Target, an ABM domain-containing protein from Flavobacterium (possibly one domain of it): MAIVIKFKHSNFTETKYLEAIKKLQDAGQGNPKGRSYHVCYGNNNEVDILDVWESMEDFEAFGEILIPILNSMEVKLGVPDIQNIFGIIKGY
Starting binder, an antibody Fv given as heavy chain then light chain: VH: EVQLVESGGGLVQPGRSLRLSCAASGFTLSSYVTHWVRQAPGKGLEWVSGIFKSGNYADYADSVKGRFTISRDNAKNSLYLQMNSLRAEDTALYYCAKAEGTPGTLGYYFDYWGQGTLVTVSS VL: DIQMTQSPSSLSASVGDRVTITCRASQSIDRLLNWFQHKPGKAPKLLIYGASSLYSGVPSRFSGSGSGTDFTLTISSLQPEDFATYYCQQYDQTLRRTFGQGTKLEIK

Backbone model:
Amino acid sequence: MAIVIKFKHSNFTETKYLEAIKKLQDAGQGNPKGRSYHVCYGNNNEVDILDVWESMEDFEAFGEILIPILNSMEVKLGVPDIQNIFGIIKGY
Amino acid sequence: EVQLVESGGGLVQPGRSLRLSCAASGFTLSSYVTHWVRQAPGKGLEWVSGIFKSGNYADYADSVKGRFTISRDNAKNSLYLQMNSLRAEDTALYYCAKAEGTPGTLGYYFDYWGQGTLVTVSS
Amino acid sequence: DIQMTQSPSSLSASVGDRVTITCRASQSIDRLLNWFQHKPGKAPKLLIYGASSLYSGVPSRFSGSGSGTDFTLTISSLQPEDFATYYCQQYDQTLRRTFGQGTKLEIK
Repeated sequence: MAIVIKFKHSNFTETKYLEAIKKLQDAGQGNPKGRSYHVCYGNNNEVDILDVWESMEDFEAFGEILIPILNSMEVKLGVPDIQNIFGIIKGY
Repeated sequence: EVQLVESGGGLVQPGRSLRLSCAASGFTLSSYVTHWVRQAPGKGLEWVSGIFKSGNYADYADSVKGRFTISRDNAKNSLYLQMNSLRAEDTALYYCAKAEGTPGTLGYYFDYWGQGTLVTVSS
Repeated sequence: DIQMTQSPSSLSASVGDRVTITCRASQSIDRLLNWFQHKPGKAPKLLIYGASSLYSGVPSRFSGSGSGTDFTLTISSLQPEDFATYYCQQYDQTLRRTFGQGTKLEIK
């Protein structure tokens, strides 16, 4: 069952987000297995994340790579809000 | 049956090294986050170290960082704790523990522990 | 790091009593807290996970509650096998964990 995950991290700026994306890309995880959608939103000083994952297993595997990266930037990791997806309707 | 069996404890002088082993049976160790936890005589439980499922990242309590190294041998289905530069305050019963679930979610917990191996650091 | 403070440090009670043990976090941890029972000569045993969920095989006389900084473990009617030391443990997305200092529950 596909899941939607929302994160509200603390001390997580747009600059830190872009740095994290670069570090993920350098580790071969710019497009991780099982993440079908990724949105970073908010304002420059405090961004939030919305992800769509195919499974908890894929999410967990990615987390083991991401968590040390965010921790090294002194981002305080938020508790993920995880919900089942009952349907997706694509725009455009 | 899920089992975790620690070994390698003993009496050792300060400044020396020991390597603890934790043999897992009934499950594949590398499919779970695993940890070392210790209890000094007359004291409570203290987290020592943990390693992610991938084995690519490990972390340590400040009191042991730089002296202890957690590692895993998937072929032997075993977790290790290399303890260097041992101090009297490292005297404790050392447990290995298996975690279930995803770190940071409500379903994350240590569901199985070994019986522990005693390390005594004394002159 | 987050500090976890348990109260009381020790407690005497009789079989059949209702017992309450508390755990306070130095900052909000949502519901990311587990409770363990530890008896001499045995491995620690999980009782409650996610602040309030009863682990499989644990008697229903055990319950947990709380969110944020204040958490409670309740034993509704003590049995002889419940005399032990109880620990709360906080967790987060990282590998790091903090246990409370423990509450020793003794027979009166």

Residues are numbered sequentially along each chain as shown, so the numbers may not match a standard antibody scheme. Everything here comes from computation: both the structures and the verdicts on binding are model predictions, and nothing has been measured.

The site is a helix on the target followed by a loop. The helix offers two acids, Glu60 and Glu64, then a greasy patch at Ile67 and Pro68. The loop supplies Leu77, Gly78 and Val79. In the starting model the heavy chain covers the helix. Heavy Phe52 packs against Glu64, Ile67 and Pro68. Heavy Lys53 forms a salt bridge with Glu60, and its backbone hydrogen-bonds to Glu64. Heavy Ser54 hydrogen-bonds to Glu64 through both backbone and side chain, heavy Tyr57 rests on Pro68, and heavy Thr102 hydrogen-bonds to Glu60. The light chain covers the loop: Asp30 and Leu32 pack on Val79, while Gln93 packs on Ile67 and Leu77 and its side chain hydrogen-bonds to the backbone of Gly78.

Each round makes one or more edits to the parent, the best design so far. An edit is carried forward only if the new design is predicted to beat that parent.

Round one takes light Asp30, in CDR-L1, to serine. D30S — effect: predicted unfavorable for binding, so the parent stays. Asp30 packs on the target's Val79, and the model gives no reliable placement for the serine that replaces it. Serine is smaller and lacks the negative charge; either loss could matter, though no charged partner for Asp30 appears in the model.

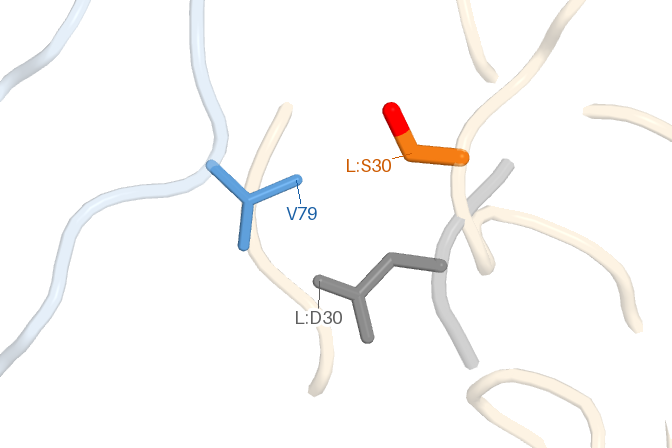
Light D30S beside the target's Val79, with the old side chain in gray, the new one in orange and the target residue in blue. These views use one predicted model apiece and draw its polar contacts as dashes; only those that persist from model to model count as bonds in the text.

Round two moves to heavy Gly104, in CDR-H3, and makes it leucine. Affinity for the target after G104L: predicted about unchanged, and the parent stays. Glycine makes only marginal contact with Val79 and Pro80, whereas Leu104 packs on Leu77. The whole pose shifts. Heavy Thr105 and Leu106 reach Pro80 and Val79, and light Asp92 forms a salt bridge with Lys76, but light Gln93 loses both its packing on Leu77 and its hydrogen bond to Gly78. Gains and losses may roughly cancel.

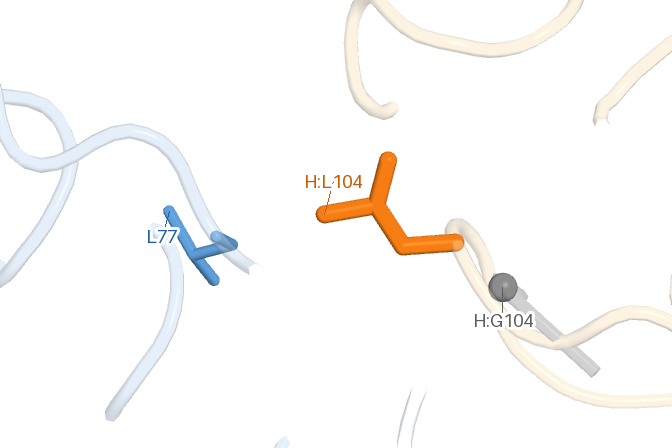
Heavy G104L beside the target's Leu77.

Round three replaces heavy Lys53, in CDR-H2, with histidine. As long as K53H is included, the binder is predicted to underperform the parent by a wide margin, so lysine stays. Lys53 holds the salt bridge to Glu60 and also lies against Glu64. The model finds no dependable position for the histidine. Histidine is shorter and mostly uncharged at neutral pH, so it is probably a poor substitute between two acids.

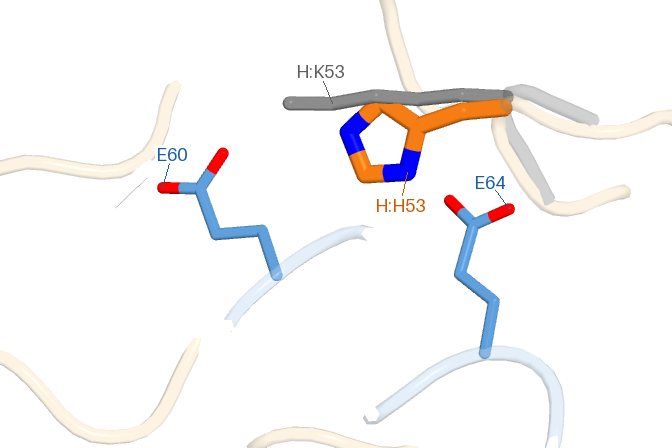
Heavy K53H laid onto the earlier design's pose, near the target's Glu60 and Glu64.

Round four turns heavy Phe52, also in CDR-H2, into leucine. The F52L variant is predicted to bind the target far less tightly than the parent, which stays in place. Phe52 spans Glu64, Ile67 and Pro68, and the model cannot place the leucine with any certainty. Leucine is still greasy, so the likely shortfall is the broad, flat surface of the aromatic ring.

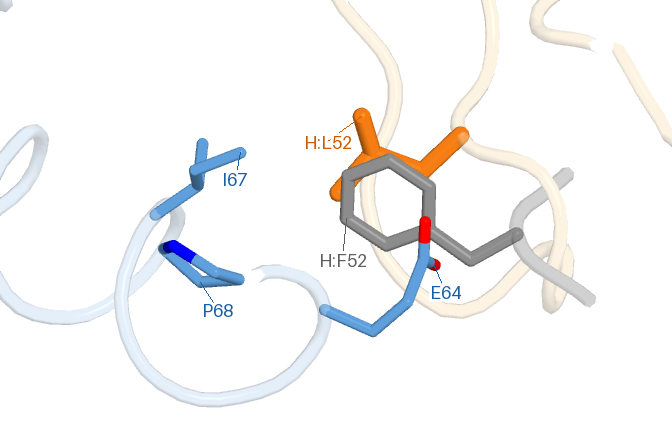
Heavy F52L beside the target's Glu64, Ile67 and Pro68.

Round five returns to light Asp30 and tries phenylalanine. D30F — effect: predicted strongly unfavorable for binding, and aspartate stays. One might expect a greasy ring to suit Val79, yet the model offers no trustworthy placement for it. Like serine, phenylalanine removes the negative charge, and here it adds bulk as well.

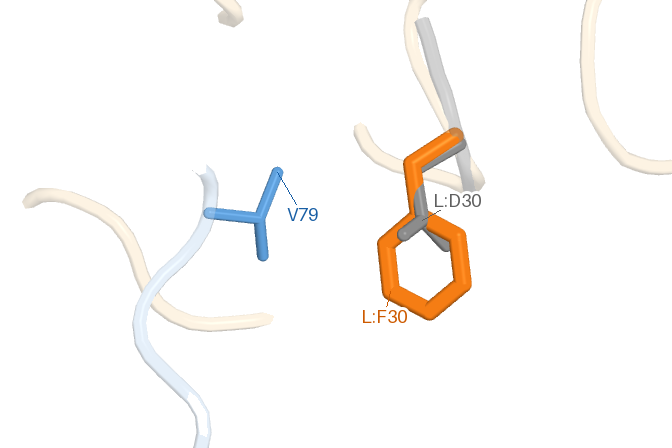
Light D30F laid onto the earlier design's pose, near the target's Val79.

Round six cuts heavy Phe52 back to alanine. Affinity for the target after F52A: predicted to be greatly reduced, so the parent is kept. Alanine has no reliably modelled contacts here. It is far too small to fill the space of a phenylalanine, which probably leaves the Glu64, Ile67 and Pro68 surface poorly covered.

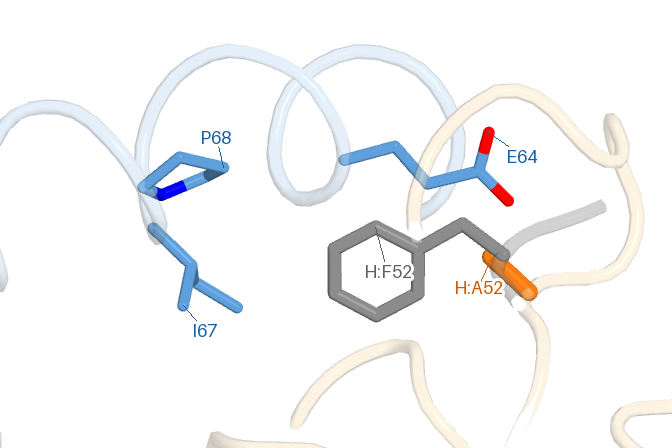
Heavy F52A beside the target's Glu64, Ile67 and Pro68.

Round seven tries histidine at the same heavy Phe52. As long as F52H is included, the binder is predicted to fall far behind the parent, and phenylalanine remains. Again the new side chain has no settled position. Histidine does have an aromatic ring, but a smaller and more polar one. Taken with leucine and alanine, this suggests that the position needs size, greasiness and aromaticity together.

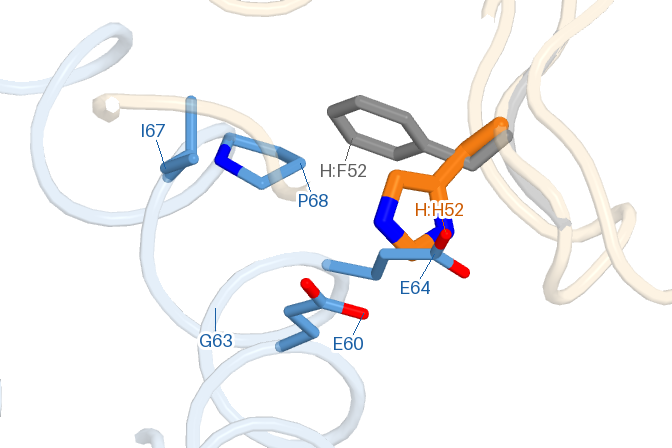
Heavy F52H laid onto the earlier design's pose, near the target's Glu60, Gly63, Glu64, Ile67 and Pro68.

Round eight trims light Thr94, in CDR-L3, to serine. The T94S variant is predicted to bind the target more tightly than the parent, so it becomes the new parent. The direct change is small: threonine sits at the fringe of Ile67, Asn71 and Leu77, and serine stays at the fringe of the first two. Elsewhere, heavy Pro103 now packs on Glu60. Losing a methyl group may let the chains settle slightly closer, but the contacts only hint at this.

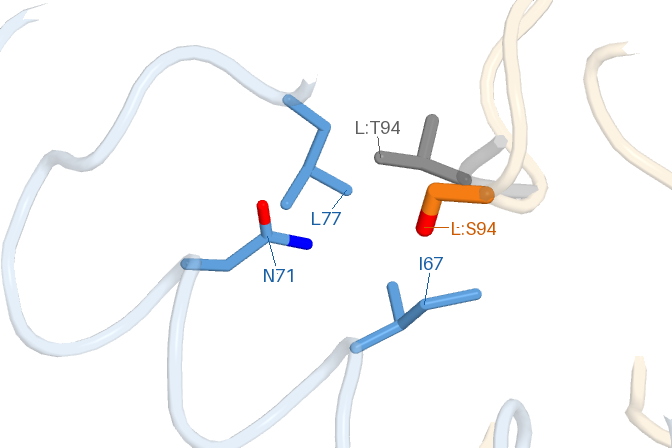
Light T94S beside the target's Ile67, Asn71 and Leu77.

Round nine swaps that new light Ser94 for tyrosine. S94Y — effect: predicted strongly unfavorable for binding, and serine stays. Taken alone, the tyrosine looks busy: it packs on Ile67, Asn71 and Leu77, and its side chain hydrogen-bonds to the backbone of Leu77. Heavy Leu106 also gains Phe59, and light Asp92 a salt bridge with Lys76. But the pose shifts, and heavy Thr102 gives up its hydrogen bond to Glu60 and its packing on Met56 and Glu60. A large side chain here probably wedges the antibody away from its better arrangement.

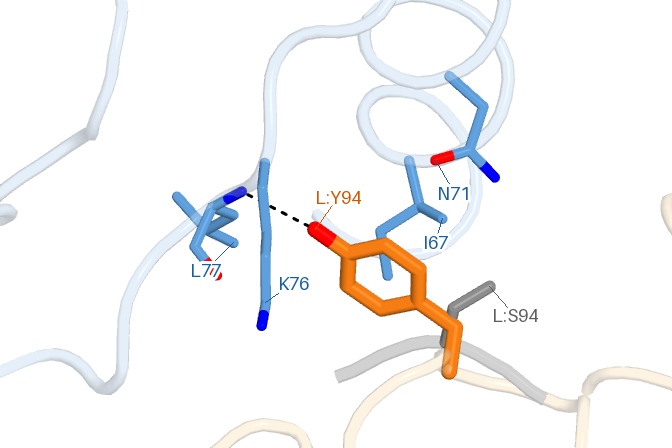
Light S94Y beside the target's Ile67, Asn71, Lys76 and Leu77.

Round ten makes three edits at once: heavy Tyr57 to phenylalanine, heavy Gly104 to leucine and light Arg97 to valine. Affinity for the target after Y57F/G104L/R97V: predicted to be improved, and all three are carried forward. Residue 57 packs on Pro68 with or without its hydroxyl, and residue 97, in CDR-L3, has no steady target contact before or after. Leu104 now packs on Phe59 and Ile67, heavy Pro103 moves from Glu60 to Ile67, heavy Leu106 reaches Val79, and the side chain of light Gln93 hydrogen-bonds to the backbone of Leu77. Heavy Thr102 loses Met56 and its hydrogen bond to Glu60. More greasy contact is a plausible reason for the gain, but G104L alone was neutral in the starting design, and this round cannot divide the credit.

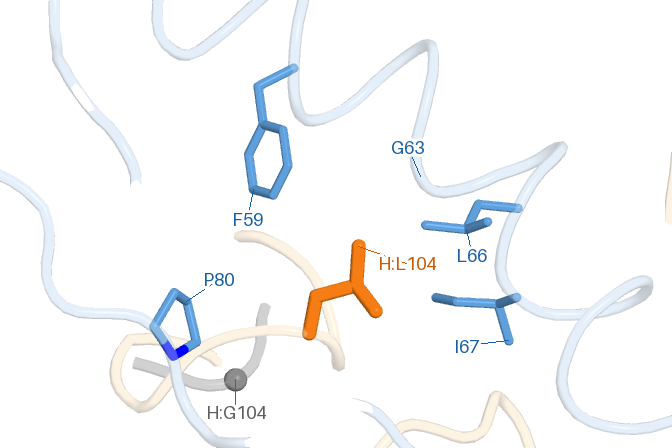
Heavy G104L, one of the three edits, beside the target's Phe59, Gly63, Leu66, Ile67 and Pro80.

Round eleven puts histidine at light Asp30. As long as D30H is included, the binder is predicted to underperform the parent by a wide margin, so aspartate stays. The histidine has no dependable modelled position near Val79. It too lacks the negative charge, the one feature missing from every replacement tried here so far.

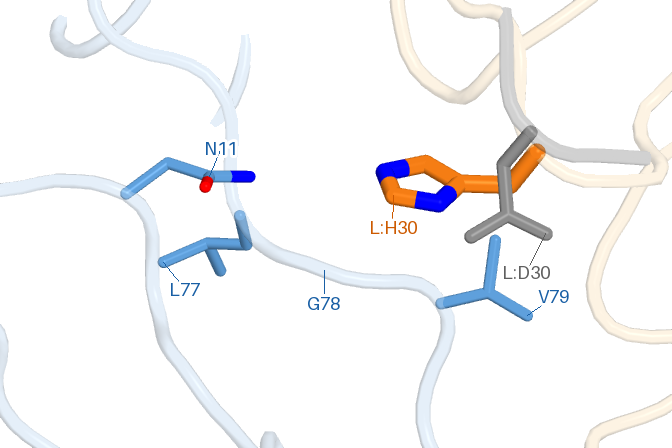
Light D30H laid onto the earlier design's pose, near the target's Asn11, Leu77, Gly78 and Val79.

Round twelve combines heavy Ser54 to aspartate, light Asp30 to glycine and light Ser94 to tyrosine. The S54D/D30G/S94Y variant is predicted to bind the target far less tightly than the parent, and none of the edits is kept. The model places none of the three new residues reliably. Ser54 normally hydrogen-bonds to Glu64, and an aspartate there would bring negative charge toward negative charge. That may contribute, but S94Y already carried a large predicted penalty by itself, so the blame cannot be divided.

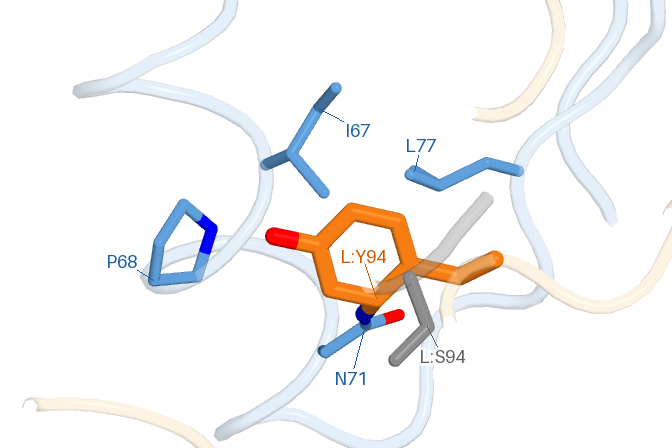
Light S94Y, one of the three edits, beside the target's Ile67, Pro68, Asn71 and Leu77.

Round thirteen extends heavy Val33, in CDR-H1, to isoleucine. V33I — effect: predicted neutral for binding, and the parent stays. Both residues only graze Glu64. One extra methylene on a greasy side chain has little to gain beside an acid.

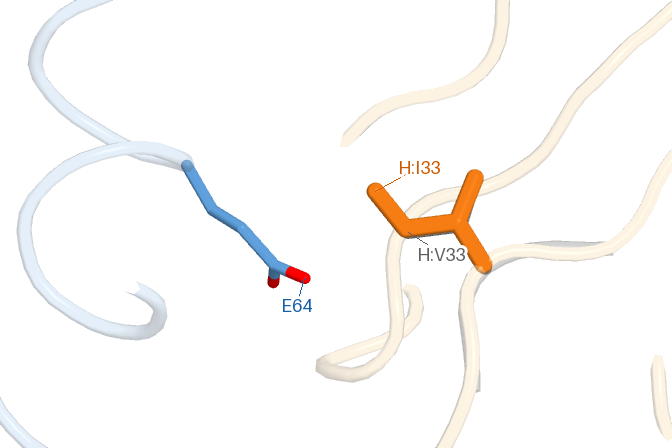
Heavy V33I beside the target's Glu64.

Round fourteen changes heavy Phe57 to tyrosine, heavy Leu104 to tyrosine and light Ser94 to threonine. Affinity for the target after F57Y/L104Y/S94T: predicted to be greatly reduced, so the parent stays. Tyr104 touches a wide area, packing on Phe7, Phe59, Glu60, Gly63, Leu77 and Pro80, and its side chain hydrogen-bonds to the backbone of Phe59 and Gly63. Yet the pose shifts: heavy Lys53 loses its salt bridge with Glu60, and heavy Phe52 and Pro103 both lose Ile67. The bulky tyrosine may buy its contacts at the expense of the CDR-H2 grip, although the other two edits could share in the loss.

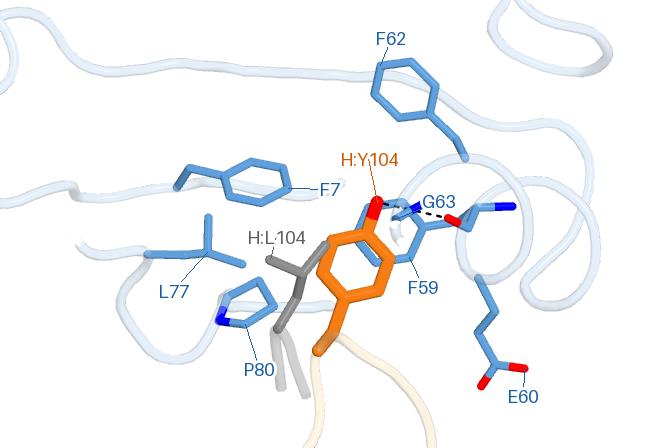
Heavy L104Y, one of the three edits, beside the target's Phe7, Phe59, Glu60, Phe62, Gly63, Leu77 and Pro80.

Round fifteen enlarges heavy Thr102, in CDR-H3, to phenylalanine. As long as T102F is included, the binder is predicted to track the parent closely, so threonine stays. Threonine packs on Glu60 alone, while Phe102 spreads over Glu60, Gly63, Glu64 and Ile67, and heavy Thr105 gains Pro80. In exchange, heavy Pro103 loses Ile67. The new ring may partly take over a surface that was already covered.

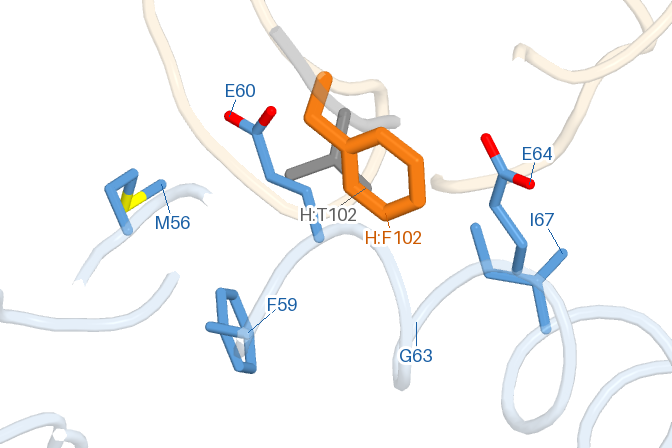
Heavy T102F beside the target's Met56, Phe59, Glu60, Gly63, Glu64 and Ile67.

Round sixteen replaces light Arg96, in CDR-L3, with serine. The R96S variant is predicted to bind the target more tightly than the parent, and it becomes the new parent. Neither residue has a steady contact with the target. What changes is nearby, where light Gln93 gains a hydrogen bond to Asn71. Removing a long, charged side chain may give the loop more freedom to settle, but that effect is indirect and the contacts do not prove it.

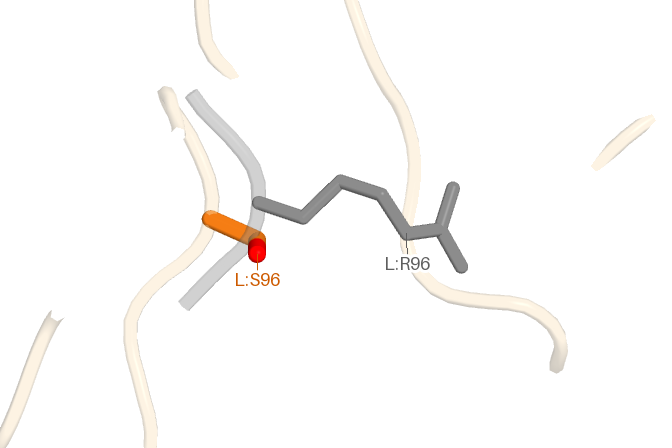
Light R96S, with no target residue close enough to be drawn.

Round seventeen joins heavy Thr102 to phenylalanine, heavy Gly107 to threonine and light Leu32 to tyrosine. T102F/G107T/L32Y — effect: predicted neutral for binding, and the parent stays. Phe102 again covers Glu60, Gly63, Glu64 and Ile67, Thr107 has no steady target contact, and Tyr32 packs on Val79 just as leucine does. Light Gln93 gains packing on Leu77 but loses its hydrogen bonds to Asn71 and to the backbone of Val75. Extra greasy contact may be offsetting lost polar contact.

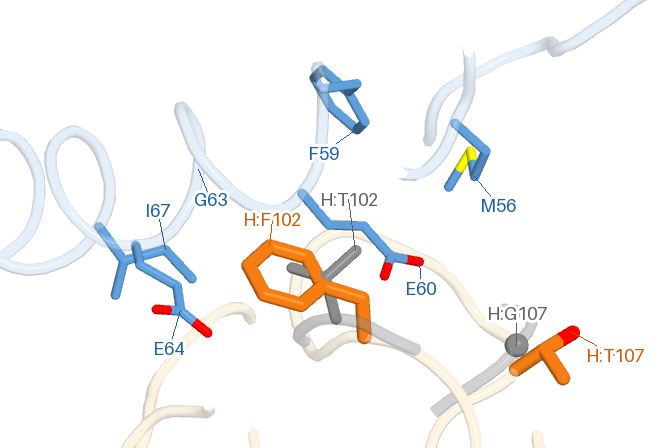
Heavy T102F and G107T, two of the three edits, near the target's Met56, Phe59, Glu60, Gly63, Glu64 and Ile67.

Round eighteen tries tyrosine at light Asp30. Affinity for the target after D30Y: predicted to be greatly reduced, and aspartate stays. This time the new side chain is placed, and it still packs on Val79, so that contact alone cannot be what the position provides. The damage shows next door: light Asp92 no longer packs on Lys76, and light Gln93 loses its backbone and side-chain hydrogen bonds to Asn71. Bulk and the missing negative charge are both possible causes.

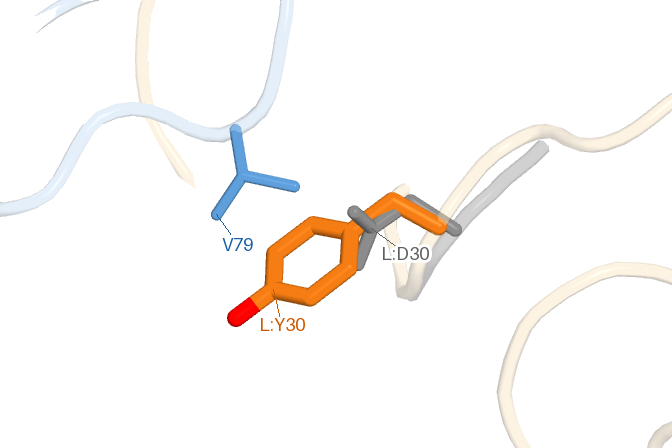
Light D30Y beside the target's Val79.

The best design is therefore the parent left by R96S. It carries heavy Y57F and G104L with light T94S, R96S and R97V, and it is predicted to bind far better than the starting antibody.

Final design, heavy chain then light chain: VH: EVQLVESGGGLVQPGRSLRLSCAASGFTLSSYVTHWVRQAPGKGLEWVSGIFKSGNFADYADSVKGRFTISRDNAKNSLYLQMNSLRAEDTALYYCAKAEGTPLTLGYYFDYWGQGTLVTVSS VL: DIQMTQSPSSLSASVGDRVTITCRASQSIDRLLNWFQHKPGKAPKLLIYGASSLYSGVPSRFSGSGSGTDFTLTISSLQPEDFATYYCQQYDQSLSVTFGQGTKLEIK

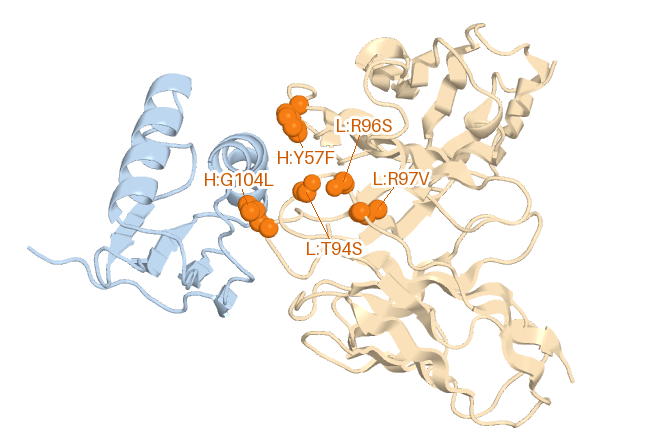
The whole final complex, with the target in pale blue, the binder in pale orange and the side chains that differ from the start as orange spheres.

What do the predictions favor against this target? On the helix, they favor a large, greasy aromatic at heavy 52, over Glu64, Ile67 and Pro68; leucine, alanine and histidine all fall far short. Beside it, heavy 53 favors a lysine facing Glu60, and histidine does not replace it. Heavy Ser54 hydrogen-bonds to Glu64, and adding an acid there looks risky, though it was tried only alongside other edits. At heavy 57, either phenylalanine or tyrosine packs on Pro68, and neither was tested alone.

In CDR-H3, leucine at heavy 104 belongs to the best design and packs on Phe59, Gly63 and Ile67. Its value seems to depend on its surroundings, since it was neutral in the starting design and improved matters only in company. Heavy 102 tolerates threonine or phenylalanine about equally.

On the loop side, light 30 favors aspartate. Serine is worse, phenylalanine, histidine and tyrosine are far worse, and glycine failed in a combination. Light 94 favors a small serine over threonine, while tyrosine is costly. Light 96 favors serine over arginine even without touching the target, perhaps because neighboring Gln93 and Asp92 do the work there, binding Asn71, the loop backbone and Lys76. Valine at light 97 came in with other edits, so its own share is unknown.

The broader lesson is to keep the grip on Glu60 and Glu64, cover the greasy helix surface, and keep light-chain residues near Asn71 small. Be wary of bulky side chains that add contacts of their own while shifting the pose: tyrosine at light 94, and the combination containing tyrosine at heavy 104, both gained contacts and were still predicted to bind far worse.